# Minibinder variants against a halobacterial output domain-containing protein

The target is the halobacterial output domain-containing protein from Halapricum salinum.

Target sequence: MSKSIGAPDIVLKQQYLPMNDIKLKASIPSDTLRKYFQLAPSGPLTLKISEHTVKFVTKGVTTKAIFDLTKYLTSSPDRAETEQVYNLYPLTEVICKFPSVGEIELLINENLIGFRYSFSNNVGSLHHYQRSK

Starting minibinder sequence: MKEKVEKVLEQAKESIKKGKKVKIKLRKRKKGKKKEDEDDILAQLEFTFDPKKNEEEAKEQLEIFMEMILEIIEEEDDEAEFELKVEEID

Modelled complex:
């Protein structure tokens, strides 16, 4: 126990605010998610949860891209029909510039979408949280 | 804001040199709100850089990250405010 070691002040507040009451978790291969974002048109990202599927949907002016992430779920969410919308920016920039060699953890609660992963052989890690529209 | 980003980068590089982990947080919130109002947070990015395994790679990734942060801050419209914070972790 060394002197002057302080606990990170912001961790306590962020641990309670961003990721309490998680409704859905998934583990998605980084390459798979990046390919979807590279093909998706510019525009809002919609998360659609239904009885049998969980999907990302993006719509552009003339195009539409759908990513079915059902097989990547690591939790059993309540299957109430829901729809949440998020901005893609800056999410696509972050994932493209700091790709994981493995999987990206997706976390969803009532108001937030969160992404967590390690990059560059565990030299760094990322937690990205974004409020729904 | 460019000056603040450069200051954070220099502080982070010094901490990496000492073998310390560095956490950098970028928080986006609605312009004109009081800073104690957490409900106005629109997005938050938290990066941790750990020099223990490879100090030089940690510094390289940190530089790439800070360039990206500058791009994000400069690209966003004038309806948002950004807070950038650096923290040394033992």
């Amino acid at each position: 126990m060394s002197k002057s070691i302080g606990a990170p002040d912001i961790v306590l507040k962020q641990q309670y605010l961003p990721m309490n009451d998680i409704k859905l978790k998934a583990s998605i291969p980084s390459d798979t998610l990046r390919k979807y974002f590279q093909l998706a048109p510019s525009g809002p990202l919609t998360l659609k949860i239904s009885e049998h599927t969980v999907k990302f949907v993006t719509k552009g002016v003339t195009t539409k891209a759908i990513f079915d992430l059902t097989k990547y779920l690591t939790s059993s969410p309540d299957r109430a029909e829901t729809e949440q919308v998020y901005n893609l920016y800056p999410l696509t920039e972050v994932i493209c510039k700091f790709p994981s060699v493995g999987e990206i953890e997706l976390l969803i609660n009532e108001n937030l979408i969160g992404f967590r992963y390690s990059f560059s052989n565990n030299v760094g890690s990322l937690h990205h949280y974004q409020r729904s529209k | 804001m460019k000056e603040k980003v450069e200051k954070v980068l220099e502080q982070a590089k010094e901490s990496i040199k000492k073998g310390k982990k560095v956490k950098i947080k970028l928080r986006k919130r609605k312009k004109g709100k009081k800073k104690e109002d957490e409900d106005d947070i629109l997005a938050q990015l938290e990066f941790t850089f750990d020099p223990k395994k490879n100090e030089e790679e940690a510094k390289e990734q940190l530089e790439i990250f800070m360039e990206m942060i500058l791009e994000i801050i400069e690209e966003e419209d004038d309806e948002a405010e950004f807070e950038l914070k650096v923290e040394e972790i033992d």

All structures here are computed, and each outcome reflects a prediction about the interface rather than a measured affinity.

## T48→I

Binder T48 lies in strand 2, where its backbone hydrogen-bonds to that of target S125. Replacing it with isoleucine is predicted to be damaging, and the starting design remains the baseline.

The variant cannot be placed reliably on the target, so its contacts are unknown. Both residues are β-branched and offer the same backbone groups, which suggests that threonine's hydroxyl or smaller size matters beside this polar part of the target strand.

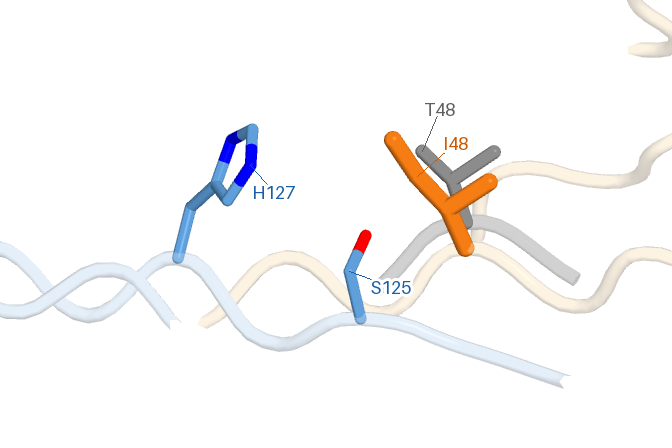
T48→I near target S125 and H127, with the old side chain in gray, the new one in orange and target residues in blue. Throughout, dashed lines are the polar contacts of just the one model drawn; the text goes by what most predictions agree on, which may be fewer bonds.

## E38→S

E38, in a binder loop, only grazes target K13, Q14, L17 and R131. The mutation to serine is predicted to be tolerated, leaving the baseline unchanged.

The binder repositions, and S38 forms a hydrogen bond to R131 through its backbone. That bond needs no particular side chain, and the glutamate's marginal contacts apparently contribute little.

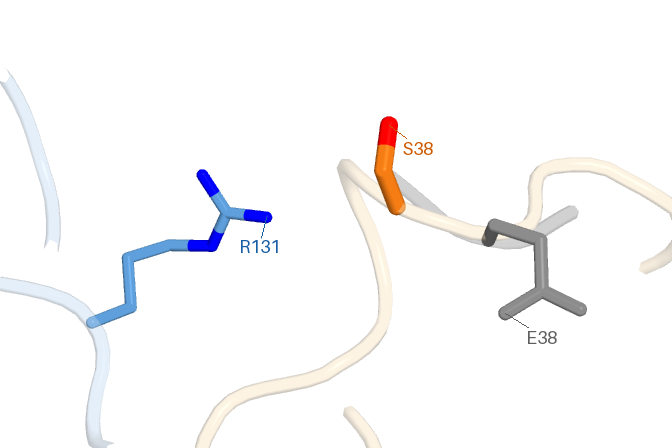
E38→S beside target R131, with the old binder overlaid on the new pose.

## M68→F

In binder helix 2, M68 rests against target V94 and K97, both helical, and against F98 just beyond them. Phenylalanine here is predicted to be advantageous, and the variant becomes the baseline.

F68 retains these partners and also reaches E93. The binding pose adjusts, and binder A43 loses contact with target Q130. A broad, rigid ring probably covers this surface better than a flexible methionine, since it can meet both the hydrophobic residues and the aliphatic stems of the charged ones.

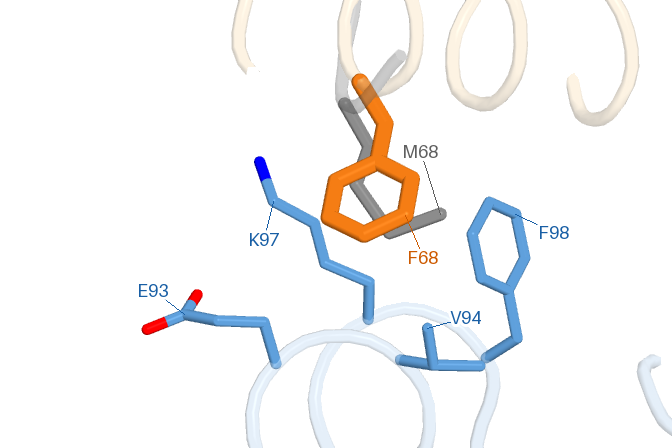
M68→F with target E93, V94, K97 and F98.

## D39→A

Binder D39 is a loop residue with no consistent target partner in the baseline, which now carries F68. Alanine is predicted to be tolerated and is not carried forward.

A39 makes only glancing contact with target R131. With no stable interaction to lose, removing the carboxylate seems to cost little.

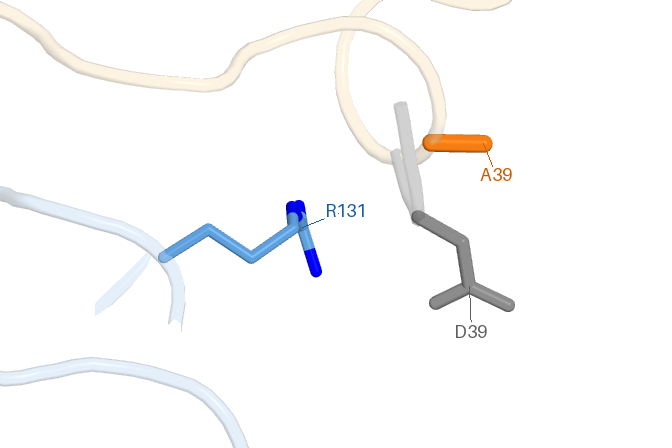
D39→A near target R131.

## E76→F

E76 sits in a binder loop and lies against target Y89. The prediction for phenylalanine is neutral, so the baseline keeps its glutamate.

F76 finds no lasting contact with the target, while binder A43 regains target Q130. An aromatic ring could in principle stack with tyrosine, but proximity alone does not produce that pairing in this model.

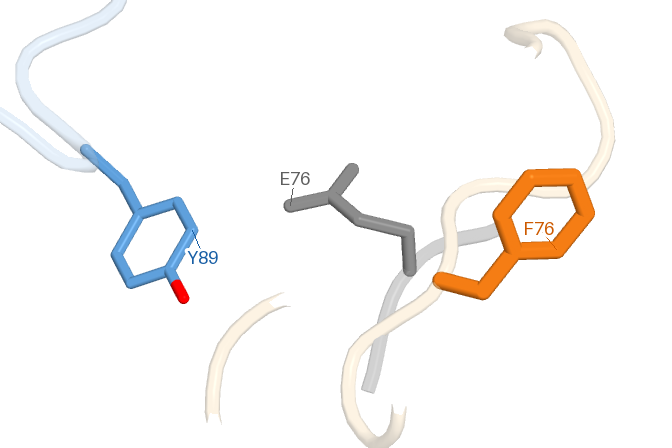
E76→F near target Y89.

## D39→E

This variant lengthens the unpartnered binder loop residue D39 by a methylene while preserving its charge. The change is predicted to be tolerated, and D39 stays.

E39 just brushes target R131, the pose moves, and binder F68 picks up target P90. The extra reach yields no steady salt bridge. Together with the alanine result, this suggests that the interface is insensitive to charge at this position.

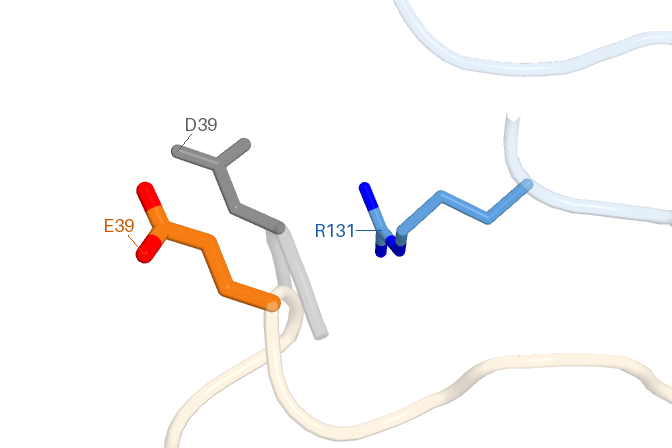
D39→E near target R131.

## Q61→S

Q61 projects from binder helix 2 onto target F119 and S120, where a target strand gives way to a loop. Shortening it to serine is predicted to be severely damaging, and the mutation is dropped.

S61 hydrogen-bonds to S120 but no longer lies against F119. As the binder shifts, its E57 loses a hydrogen bond to S120, its F47 exchanges target F98 for V94, and its I41 gains target L17. Glutamine's length probably fills the space over F119 and helps seat the helix, a role for which the new hydrogen bond appears a poor substitute.

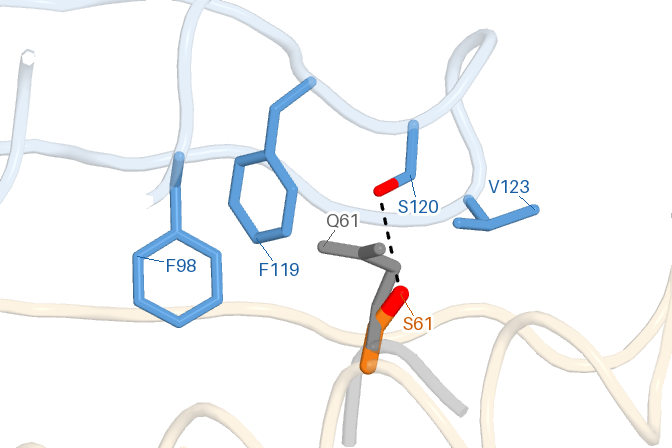
Q61→S with target F98, F119, S120 and V123.

## L42→A

Binder L42, in strand 2, pairs with target R131 through backbone hydrogen bonding. Truncation to alanine is predicted to be tolerated and does not alter the baseline.

A42 preserves the pairing despite a change in pose. This position seems to contribute mainly its main chain, with little need for leucine's bulk.

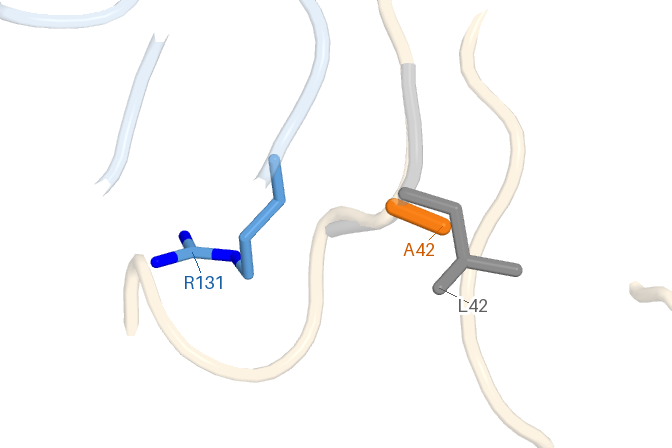
L42→A opposite target R131.

## F49→L

Farther along binder strand 2, F49 sits against the ring of target F119. Leucine is predicted to be advantageous, giving a new baseline that carries both F68 and L49.

L49 only skims target V123 and G124, and binder F68 loses its contact with target F98. The contacts do not explain the gain. One possibility is that a smaller hydrophobic residue fits more easily between the binder's strand and helix.

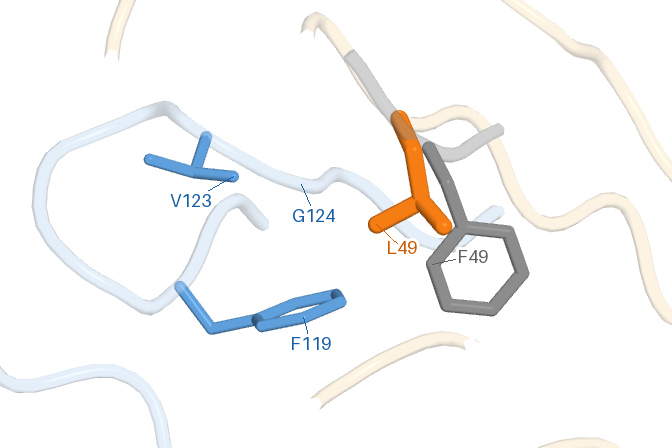
F49→L with target F119, V123 and G124.

## D39→A, revisited

In the current baseline, binder loop residue D39 lightly touches target R131. Alanine is again predicted to be tolerated, and aspartate is retained.

A39 makes similarly slight contact with R131. The agreement between the two backgrounds supports the inference that this carboxylate is dispensable.

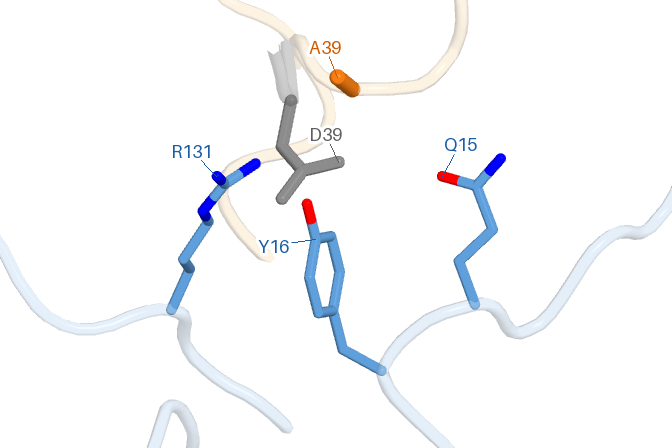
D39→A with target Q15, Y16 and R131, showing the old binder superimposed on the new pose.

## I72→V

I72, a turn beyond F68 in binder helix 2, contacts P90 in the target helix. Valine makes no appreciable difference to the prediction and is not adopted.

With the binder repositioned, V72 meets both P90 and L91. Either branched aliphatic side chain appears able to cover this hydrophobic patch, perhaps because the movement compensates for the missing carbon.

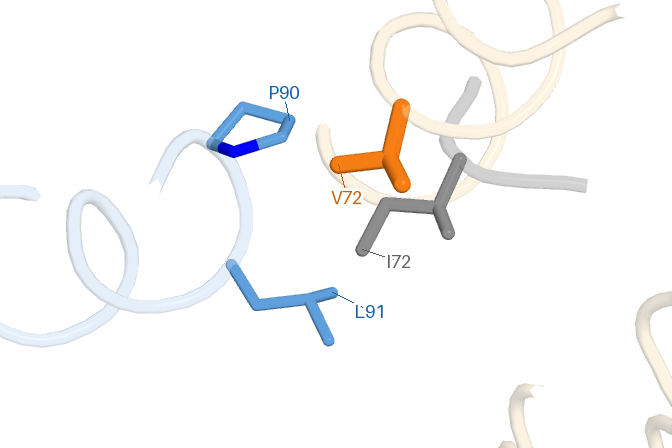
I72→V against target P90 and L91.

## L45→M

From binder strand 2, L45 reaches target L91 in the helix and H128 in the strand. The exchange for methionine is predicted to be tolerated, and the baseline stands.

In an altered pose, M45 keeps H128 but trades L91 for V94 and L126. The space between the target's helix and strand seems to accept either hydrophobic shape, with no net gain from methionine's flexibility.

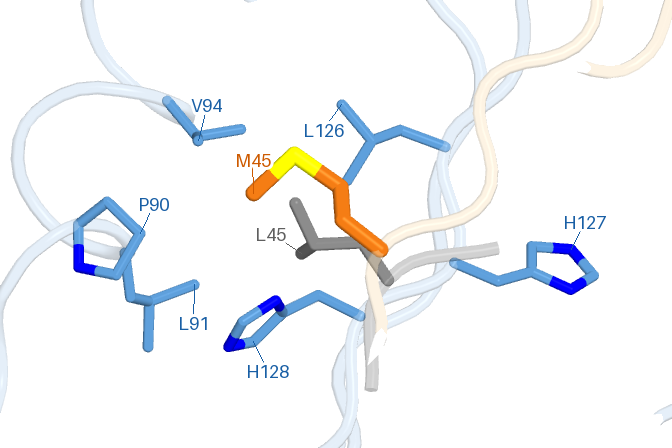
L45→M with target P90, L91, V94, L126, H127 and H128.

## F65→A

Binder F65, in helix 2, makes an aromatic contact with target F98. Reducing it to alanine is predicted to be damaging, so phenylalanine stays.

A65 still touches F98, but the binder settles differently. Binder L49 gains target F119, and binder Q61 gains contact with V123 and a hydrogen bond to N121. Meanwhile, binder K53 loses target N122, and binder E57 loses both V123 and its hydrogen bond to S120. A methyl group probably cannot fill the space the ring leaves, and the resulting movement may disturb the contacts along the target loop.

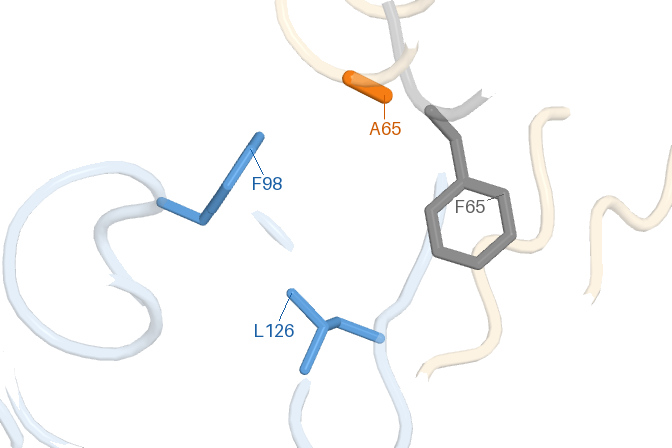
F65→A with target F98 and L126.

## R27→I

R27 belongs to binder strand 1 and has no persistent contact with the target. Substituting isoleucine is predicted to be advantageous, and I27 joins F68 and L49 in the baseline.

I27 itself makes only faint contact with target Q15. The pose changes, however, and other binder residues engage the same target loop: R29 hydrogen-bonds to the backbone of Q14, E36 contacts V11, and I41 contacts Q14. The benefit is therefore probably indirect. Isoleucine suits a β-strand, and removing a long, positive side chain may ease the approach of a loop that carries target K13.

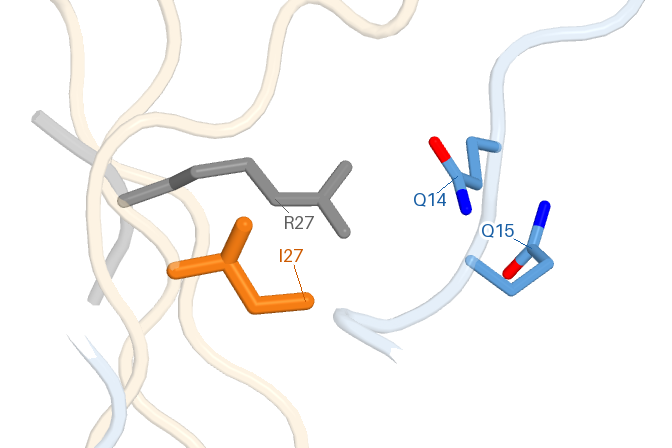
R27→I near target Q14 and Q15.

## E71→N

Binder E71, in helix 2, forms a salt bridge with target K97 in the starting design and lies near the like-charged E93, but in the baseline it only grazes K97. Asparagine is predicted to be tolerated and is not kept.

N71 has no regular target partner. Binder I64 takes up contact with K97 as binder F68 loses it, and binder E36 leaves target V11. Since the salt bridge has already faded, the negative charge probably has little left to contribute.

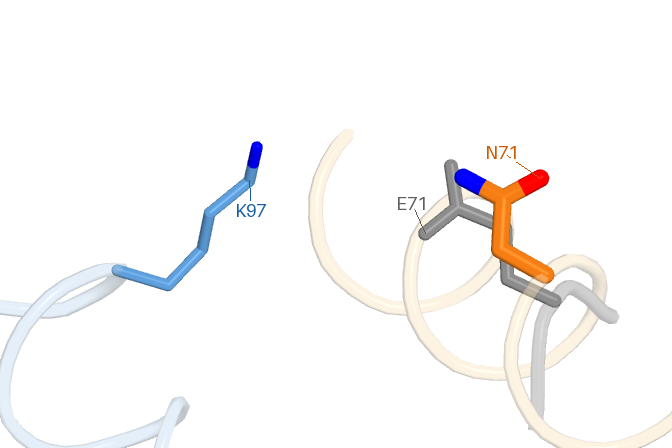
E71→N near target K97.

## K53→N

K53 lies in the binder loop between strand 2 and helix 2, resting on target N122 and V123. The shorter, uncharged asparagine is predicted to be damaging, and the baseline keeps lysine.

N53 makes no sustained contact with the target. Binder E57 also loses its packing against target S120, and binder E36 loses V11. Binder L45 swaps target L91 for L126, and binder E75 gains a hydrogen bond to target Y89. Lysine's long aliphatic stem likely provides a reach across the target turn that asparagine lacks, although this mutation does not separate length from charge.

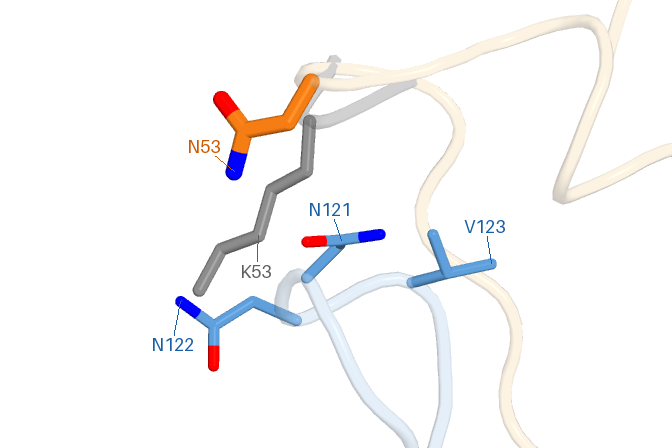
K53→N with target N121, N122 and V123.

## The final design: R27→I/F49→L/M68→F

The best design overall combines these three mutations. Its interface is modelled with confidence and is predicted to be much better than that of the starting design.

Final sequence: MKEKVEKVLEQAKESIKKGKKVKIKLIKRKKGKKKEDEDDILAQLEFTLDPKKNEEEAKEQLEIFMEFILEIIEEEDDEAEFELKVEEID

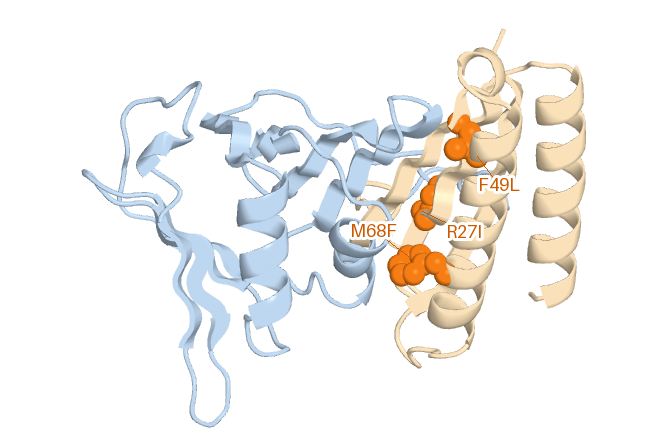
The final complex, with the target in pale blue, the binder in pale orange and the side chains that differ from the start as orange spheres.

## What the predictions favor

The predictions favor a binder that extends the target's sheet. Binder L42, Q44, E46, T48 and D50 pair through their backbones with target R131, Y129, H127, S125 and V123, respectively. Side chains can still matter along this edge: position 42 accepts alanine, but threonine is preferred to isoleucine at 48.

Beside the paired strands, the target's hydrophobic surface calls for nonpolar side chains. Binder position 45 takes leucine or methionine near target V94 and H128, while binder F47, never varied here, covers F98, F119 and L126. From helix 2, phenylalanine is favored at 65 against target F98 and at 68 against E93, V94 and K97, and isoleucine or valine serves at 72 over P90 and L91. Larger is not always better, since leucine is preferred to phenylalanine at 49.

Around target F119 to V123, the models favor long polar side chains, with binder Q61 on F119 and S120 and binder K53 on N122 and V123, accompanied by E57. At the target loop spanning V11 to L17, isoleucine is preferred to arginine at binder position 27, apparently because it lets other residues engage.

The changes to avoid are isoleucine at 48 and shortening of the side chains at 53, 65 and especially 61. The mutations tried at the peripheral acidic positions 38, 39, 71 and 76 offer no predicted gain, although D39 does form a salt bridge with target R131 in the final model.